# Side-chain substitutions in a nanobody against an Rrf2 family regulator

The binder covers a mixed surface of helices and loops on an Rrf2 family transcriptional regulator from unclassified Chloroflexota. A largely nonpolar patch lies between a polar loop and a glutamate-rich stretch. Nothing here has been assayed: all structures and effects on binding are model predictions.

Target sequence: MRISTKGEYGIRAMLDLAHHYGEGYIQSSDIAERHQIPENYLCQLLITLRKAGLIRSRRGPQGGHMLSRPPEQISMAAVVIALEGPVAPMSCAQEGIVHDCHLGEACAVREVWLQITEATEKILEETSFRSLLQREKEGLAIRN

Starting nanobody (VHH): EVQLVESGGGLVQAGGSLRLSCVASGILIRYNILAWYRQPPGNERDWVATIETFVTYYADSVKGRFTVSRDNAKNTLYLQMNSLEPEDTATYYCWDLLNQIWGQGTLVTVSS

Predicted complex (target, then binder):
């Protein structure tokens, strides 16, 4: 799995919203400034995240964005899949789709890719945005 | 074509139980992040629960009363709703995160 600029910036935006959870709606310009994300690009990412049900948005001067639910109820997997799509390393390891692997359906190589897919899913699903915030605090504490 | 079809809604007395089904086609539910949402009359669609491969999440308002499960052989997602309250009255939708596909919804009415 390779994370694009879209995925990286979207994860930063989600972390910012998780950090400010409970503070009401957050302006896209503030997120963009704090994380050095081009604001037009950030706005596109926020649309994608909203369509995925991960954030709420409100128009107007009191508007902005916020997480749709508490950070402990949002997995890193949901965000990665919304931004990047399937996490499988090979197409033959996606969604159980019949593949055109030359080794056929009993392909031993495909079994390894499925194991990698499941391991990746497990790590991402068990990583909530609450746990990411905690790791960030521990990292800052170590540096200080 | 990816399709999600909900069923099992109906009228039920407060304190009762109901099981909703969401039959999927065009995807395998085993490999997808799926969710239940509900839309009370005249209100916005609210998140109810999400099922991932290894974890399941519930909104606080339904935790302990609702259970999400799936039957991979039937390619069907379930929502078991127990101890129903009038506030649970809504149209219930299943949702597929990857394809961003909604079902048509099934109406649940809980009478006091």
């Amino acid at each position: 799995m390779r994370i694009s600029t879209k995925g990286e910036y979207g994860i930063r935006a989600m972390l910012d919203l998780a950090h400010h959870y409970g503070e009401g709606y957050i302006q896209s310009s503030d997120i963009a400034e704090r994380h050095q994300i081009p604001e037009n690009y950030l706005c596109q990412l926020l649309i994608t995240l909203r369509k995925a049900g991960l954030i709420r948005s409100r128009r107007g001067p009191q508007g902005g964005h916020m997480l749709s639910r508490p950070p402990e109820q949002i997995s890193m997997a949901a965000v990665v899949i919304a931004l990047e799509g399937p996490v499988a390393p090979m197409s033959c390891a996606q969604e159980g789709i019949v593949h055109d692997c030359h080794l056929g359906e009993a392909c031993a190589v495909r079994e390894v890719w499925l194991q990698i897919t499941e391991a990746t899913e497990k790590i991402l699903e068990e990583t909530s945005f609450r746990s990411l915030l905690q790791r960030e605090k521990e990292g800052l504490a170590i540096r200080n | 074509e990816v399709q999600l079809v909900e069923s099992g809604g109906g009228l039920v007395q407060a304190g009762g139980s109901l099981r909703l089904s969401c039959v999927a086609s065009g995807i395998l539910i085993r490999y997808n992040i799926l969710a239940w949402y509900r839309q009370p009359p005249g209100n916005e669609r609210d998140w109810v629960a999400t099922i991932e491969t290894f974890v399941t999440y519930y909104a606080d308002s339904v935790k302990g009363r609702f259970t999400v499960s799936r039957d991979n052989a039937k390619n069907t997602l379930y929502l078991q709703m127990n101890s129903l309250e009038p506030e649970d009255t809504a149209t219930y939708y299943c949702w597929d995160l990857l394809n961003q596909i909604w079902g048509q919804g099934t109406l649940v009415t809980v009478s006091s």

Numbering is sequential along each chain rather than by an antibody scheme. Initially, the binder's CDR2 lies against target Q73, S75 and the helix bearing E118 to E125. CDR3 covers target A52, A78 and I81, while CDR1 reaches target E95 and G96. Each design makes substitutions in the reference, the best binder so far, and is compared with it.

## 1. T53→H and L97→W

T53→H with L97→W is predicted to be severely damaging. In the reference, T53 of CDR2 hydrogen-bonds to target E125, and L97 of CDR3 rests on target A52, A78 and I81. The variant cannot be placed reliably on the target. Tryptophan may crowd the nonpolar patch, but either substitution could be responsible.

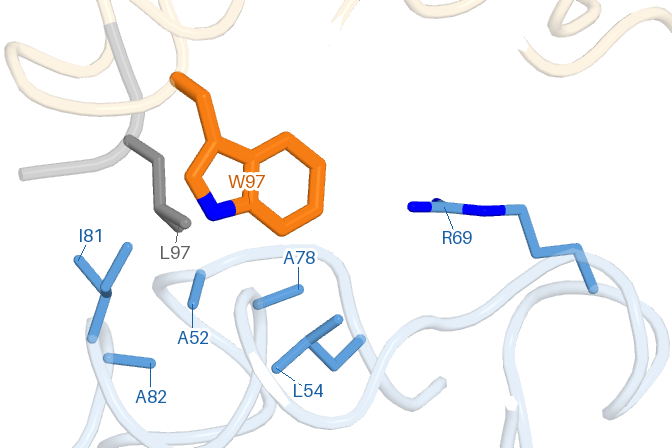
L97→W near target A52, A78 and I81, with the old side chain gray, the new one orange and target residues blue. Only one of the repeated predictions is pictured each time, with dashes for its possible hydrogen bonds; the text follows the consensus of the predictions, so the two can differ.

## 2. E52→D

For E52→D, the predicted effect is strongly negative. Binder E52 hydrogen-bonds to target S75 and lies against target E125 despite their like charges. With aspartate, no dependable binding mode emerges. The charge is unchanged, which suggests that glutamate's extra methylene is needed to position the carboxylate.

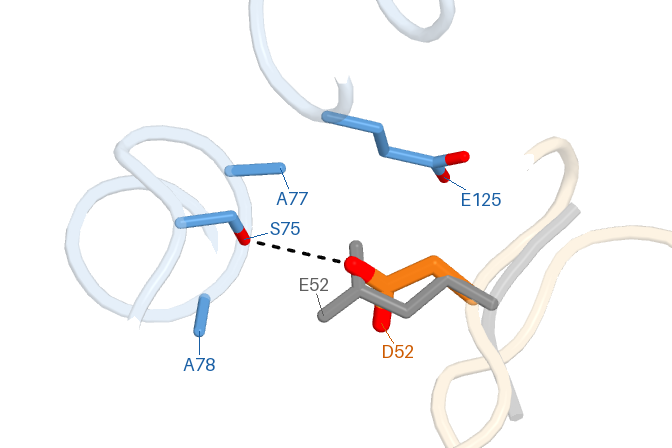
E52→D beside target S75, A77, A78 and E125.

## 3. T53→R and F54→Y

T53→R with F54→Y is predicted to be advantageous and becomes the reference. R53 gives up threonine's side-chain hydrogen bond to target E125, keeps the backbone one, and forms salt bridges with target E95, E118 and E121. Binder Y54 retains phenylalanine's packing on target E121 and K122, though not on E118, and binder Y57 loses its bond to the target E125 backbone. A long cation among glutamates is a plausible source of the gain, although its contribution is not isolated.

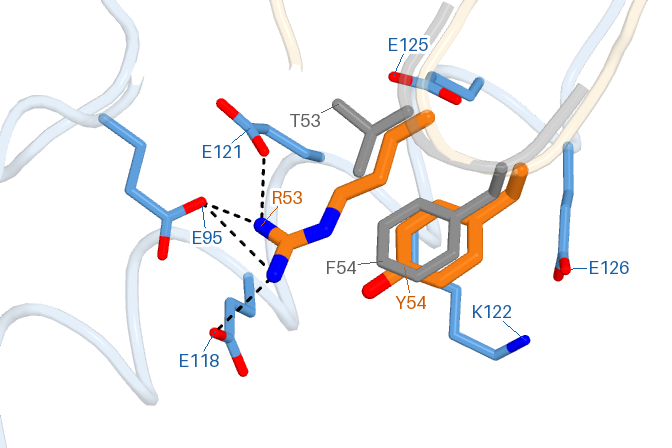
T53→R and F54→Y among target E95, E118, E121, K122 and E125.

## 4. N32→H and Y57→H

N32→H and Y57→H together give a predicted gain, and both are carried forward. In CDR1, N32 grazes target E95 and G96, whereas H32 grazes only E95. In CDR2, H57 keeps tyrosine's contact with target Q73 but leaves S75, and binder V55 now meets target E126. These small shifts do not clearly explain the improvement.

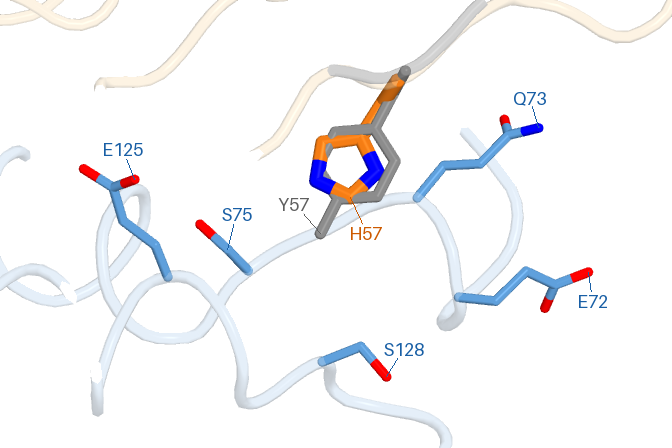
Y57→H near target E72, Q73 and S75.

## 5. T50→Q

T50→Q is predicted to be tolerated, without benefit, so the reference stands. Binder T50 only brushes target R69, while the longer glutamine hydrogen-bonds to it. Elsewhere, binder Y54 gains packing on target E125 and binder L98 leaves target G85. The new bond may do little more than replace one with water.

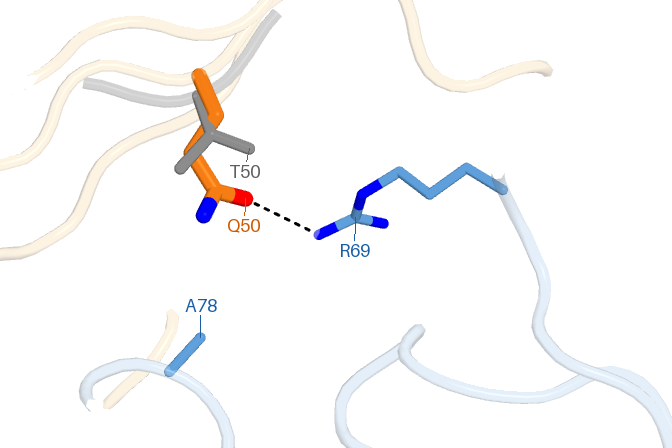
T50→Q near target R69 and A78.

## 6. E52→R and L98→V

The combination of E52→R and L98→V is computed to be highly unfavorable. It replaces the glutamate bonded to target S75 and shortens the CDR3 leucine covering target I81, G85 and P86. No reliable complex is obtained. Arginine might seem to suit nearby target E125, but this result and design 2 are both consistent with a site specific for glutamate. The valine may also contribute.

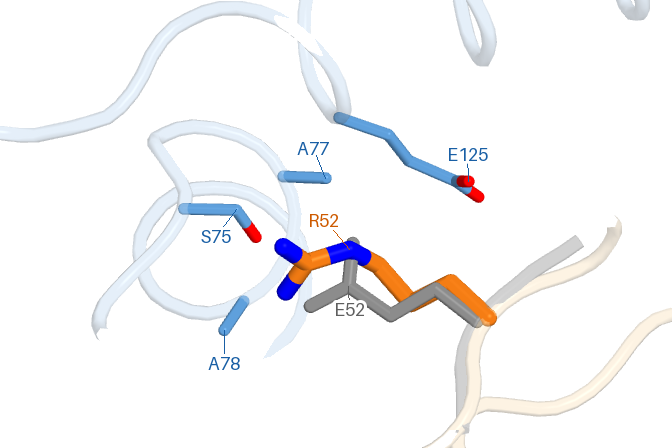
E52→R near target S75 and E125, with the variant superimposed on the earlier design's pose.

## 7. Y31→L and L98→I

Y31→L with L98→I is inferior by the score. Binder Y31 lies against target E95 and G96, where leucine makes no lasting contact. I98 keeps target I81 but loses G85 and P86, while binder Y54 picks up target E125. Reduced coverage of the target's loops could explain the loss, which cannot be assigned to either substitution.

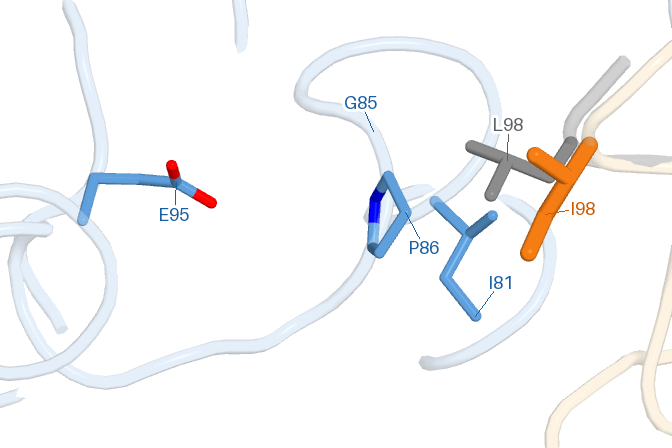
L98→I near target I81, G85 and P86.

## 8. Y31→W and Y54→D

A large predicted loss follows Y31→W and Y54→D. W31 preserves the contacts with target E95 and G96. D54 keeps its backbone bond to target E125, but abandons the packing on target E121 and K122 and brings a negative charge close to E125. Binder R53 also loses its salt bridge to target E118, although binder H57 gains a hydrogen bond to target Q73. Exchanging a ring for an acid beside an acidic helix is the likelier cause.

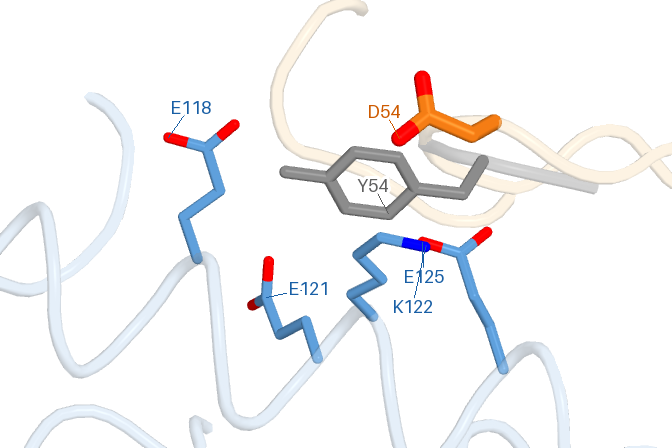
Y54→D beside target E118, E121, K122 and E125.

## 9. W95→L

W95→L is computed to be favorable and becomes the reference. The CDR3 tryptophan rests on target A52, whereas leucine only skims target K51, A52 and G53. Framework Y37 of the binder now packs on target G53 and hydrogen-bonds to its backbone and to target R69. Some contacts lapse: binder V55 with target E126, binder Y58 with target Q73, and binder L97 with target A52. Removing the bulky ring appears to let the framework settle against the target.

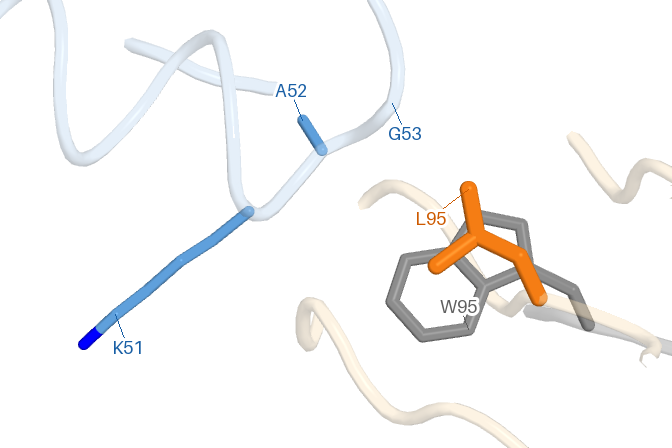
W95→L near target K51, A52 and G53.

## 10. V55→H and L98→N

With V55→H and L98→N, the predicted effect is neutral, and neither is retained. H55 adds a side-chain hydrogen bond to valine's packing and backbone bond with target E125. N98 touches target I81 but no longer G85 or P86. Binder L97 regains target A52, while binder Y54 and H57 lose packing on target E121 and Q73, respectively. Either the changes offset each other, or leucine's loop contacts are dispensable.

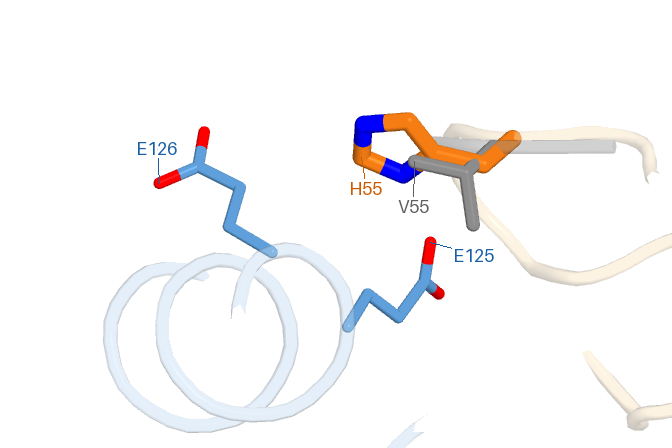
V55→H beside target E125 and E126.

## 11. T50→D and Q100→Y

T50→D with Q100→Y scores level with the reference and is not adopted. D50 turns a marginal contact with target R69 into a salt bridge. Y100 keeps glutamine's packing on target K51 and A52 and its bond to the A82 backbone, and adds packing on target T48 and A82. A hydrogen bond to target Q73 passes from binder H57 to the Y58 backbone. The added contacts bring no net predicted benefit, perhaps because desolvation offsets them.

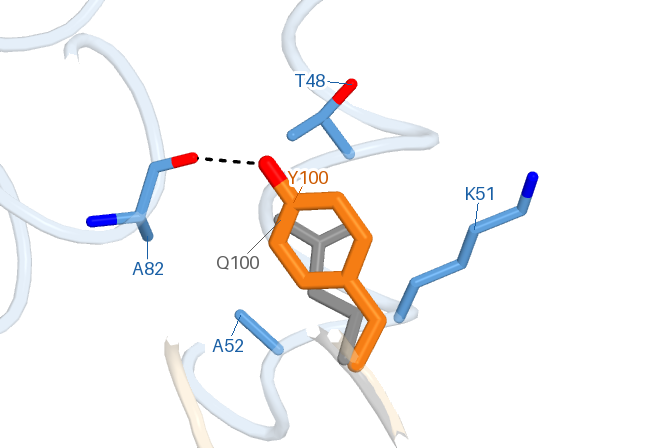
Q100→Y near target T48, K51, A52 and A82.

## 12. L95→H

L95→H is far inferior by the score. Histidine presses on target A52, which leucine merely grazes, and binder L97 shifts from target L54 toward A52. Binder I33 loses target A78, and framework R45 loses its backbone bond to target R56. A rigid, polar ring here seems to disturb the seating of the wider interface.

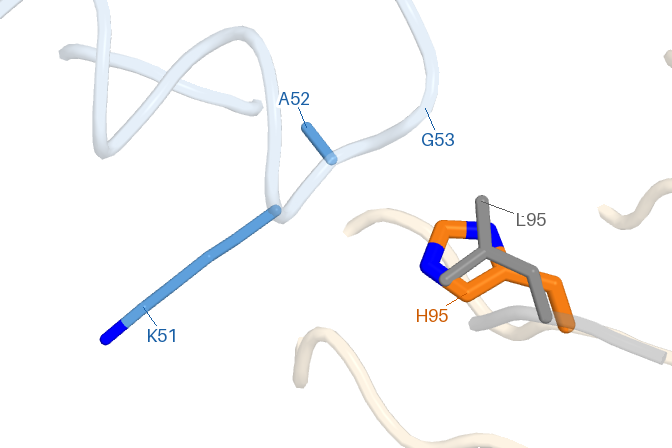
L95→H near target K51, A52 and G53.

## 13. Y54→H and L95→W

The predicted effect of Y54→H with L95→W is negative. H54 gains a side-chain hydrogen bond to target E125, but of tyrosine's packing on target E121, K122 and E125 it keeps only K122. W95 touches the target only lightly. Binder Y58 and L97 recover their earlier contacts, while binder Y37 loses target G53 and R69. This reversal of design 9 supports the idea that tryptophan holds the framework away, though H54 may share the cost.

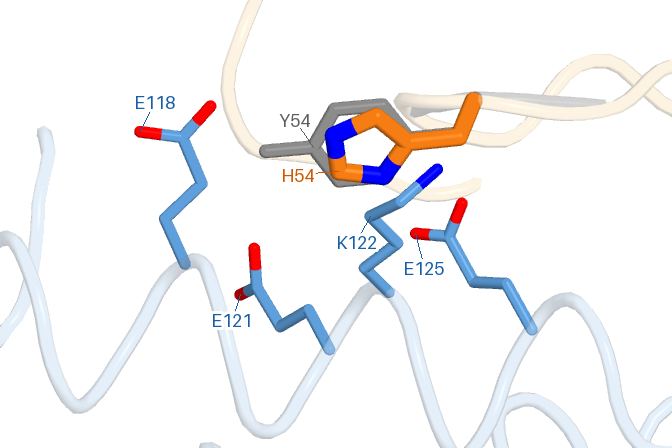
Y54→H beside target E118, E121, K122 and E125.

## 14. Y54→E and L98→Y

Y54→E with L98→Y is predicted to be very damaging. E54 retains only the backbone bond to target E125, losing all of tyrosine's packing. Y98 meets target I81 and P86 but not G85. Binder L97 trades target L54 for A52, and binder Q100 leaves target K51. As in design 8, an acid at binder position 54 accompanies a large loss, but again it is not the only substitution.

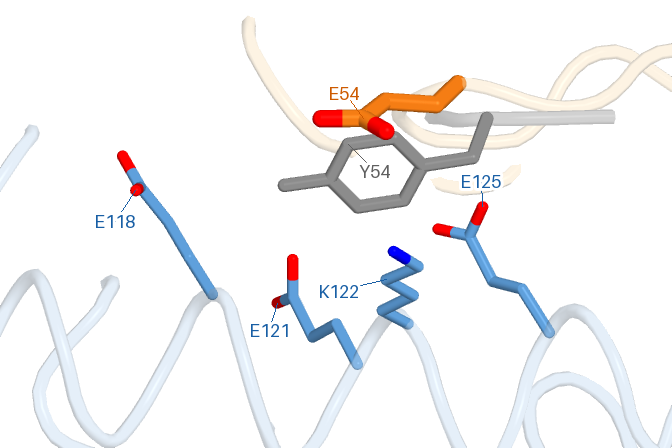
Y54→E beside target E118, E121, K122 and E125.

## 15. L97→Y and L98→Y

L97→Y and L98→Y produce a steep predicted loss. Y97 stays on target L54 and A78 and hydrogen-bonds to target R69, but gives up leucine's contacts with target I81 and A82. Y98 again misses target G85. Binder I33 and R53 lose packing on target A78 and E118, respectively. Together with designs 1 and 14, this suggests that the nonpolar patch accommodates large rings poorly.

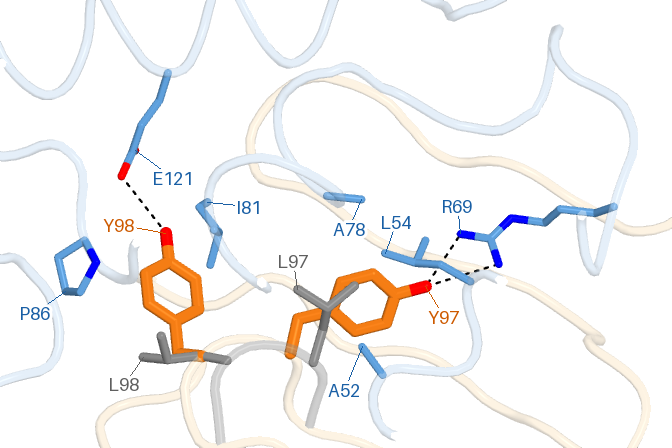
L97→Y and L98→Y near target L54, R69, A78, I81 and P86.

## 16. V55→F and L95→Q

V55→F with L95→Q is predicted to be tolerated, leaving the reference unchanged. F55 spreads across target E125 and E126 but lacks valine's backbone bond. Q95 replaces leucine's light touch with a hydrogen bond to the backbone of target A52. Binder L97 regains target A52, while binder Y54 and H57 lose some packing. Glutamine may fit where the rings do poorly because it is flexible.

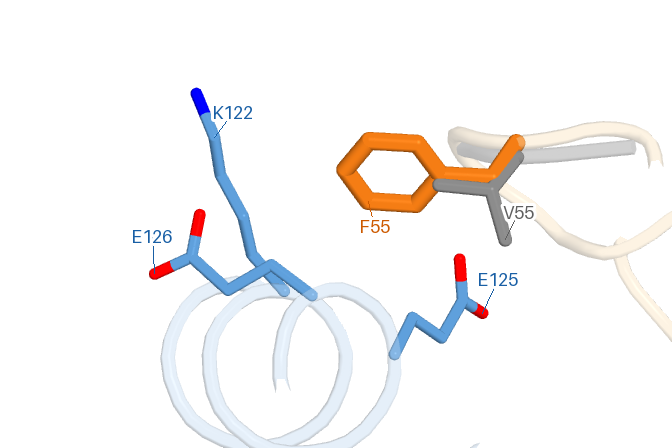
V55→F near target K122, E125 and E126.

## 17. Y31→R and T50→Q

Y31→R with T50→Q is computed to make essentially no difference and is not carried forward. R31 exchanges tyrosine's packing on target E95 for a salt bridge with target E121, and Q50 again bonds to target R69. Binder R53 shifts from target E118 toward E121 and E125, and binder L95 sits closer on target A52. A second arginine may simply redistribute the pairing among glutamates that are already engaged.

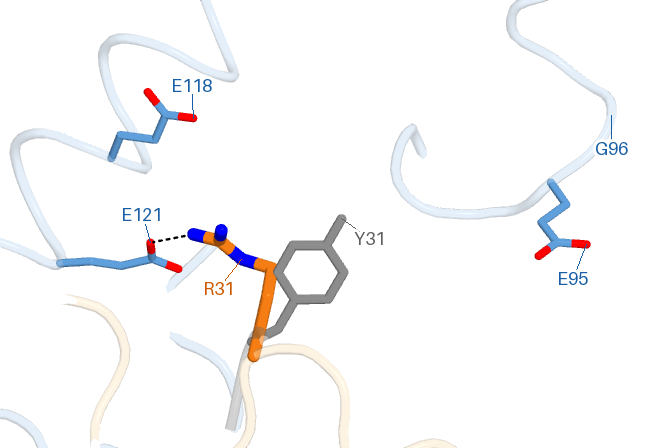
Y31→R near target E95, G96, E118 and E121.

## 18. I33→L and T50→S

I33→L with T50→S is computed to be unfavorable. In CDR1, L33 keeps isoleucine's contacts with target A77 and A78 and adds I81. S50 hydrogen-bonds to target R69, which threonine only brushes. The contacts grow and so do not account for the loss.

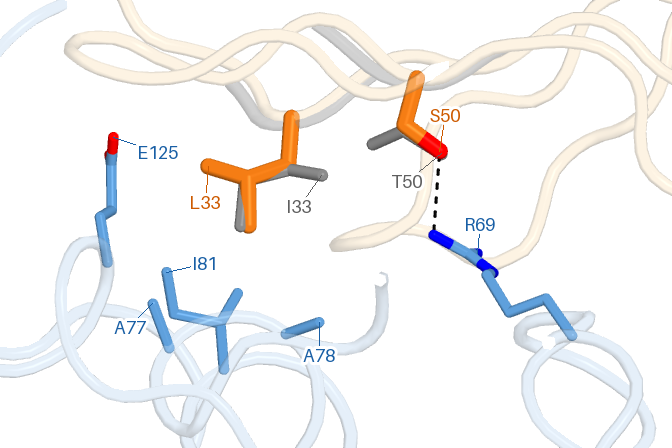
I33→L and T50→S near target R69, A77, A78 and I81.

## The resulting binder

Design 9 is the best overall, carrying N32→H, T53→R, F54→Y, Y57→H and W95→L. It is far superior to the starting nanobody by the score, and its interface is predicted with confidence.

Final sequence: EVQLVESGGGLVQAGGSLRLSCVASGILIRYHILAWYRQPPGNERDWVATIERYVTHYADSVKGRFTVSRDNAKNTLYLQMNSLEPEDTATYYCLDLLNQIWGQGTLVTVSS

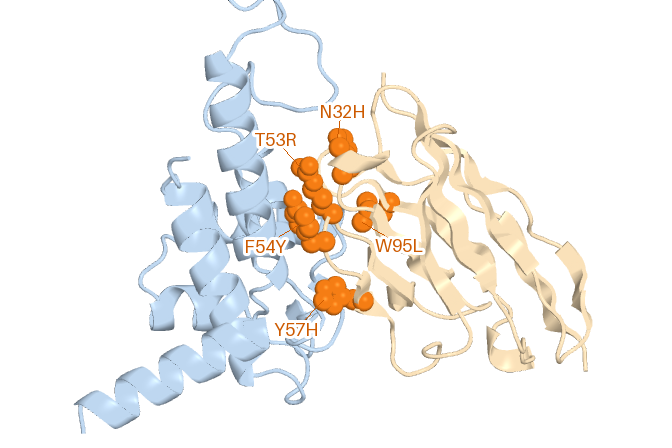
The final complex, with the target pale blue, the binder pale orange and the side chains that differ from the start as orange spheres.

## What the predictions favor on this target

At the acidic stretch, the predictions favor a long cation at binder position 53 to engage target E95, E118 and E121. An aromatic ring at position 54 packs along the helix, and the backbone of positions 53 to 55 bonds to target E125. Binder position 52 favors glutamate, bonded to target S75, while histidine at 57 meets target Q73.

On the nonpolar patch around target A78 and I81, the favored binder residues are aliphatic: I33, L97 and L98. Leucine at binder position 95 appears to leave room for framework Y37 to reach target G53 and R69. The binder's framework extends this interface, with E44, R45 and D46 at target R56, W47 on R69 and Q73, and W102 at K51 and G53.

The clearest substitutions to avoid are aspartate at binder position 52 and histidine or tryptophan at 95, each assessed alone. Acids at 54, arginine at 52 and large rings at 97 or 98 are also disfavored, though only on the evidence of paired substitutions. Extra contacts from binder positions 31, 50, 55 and 100 bring no predicted gain in the designs tried, so preserving the overall fit appears to matter more than adding bonds.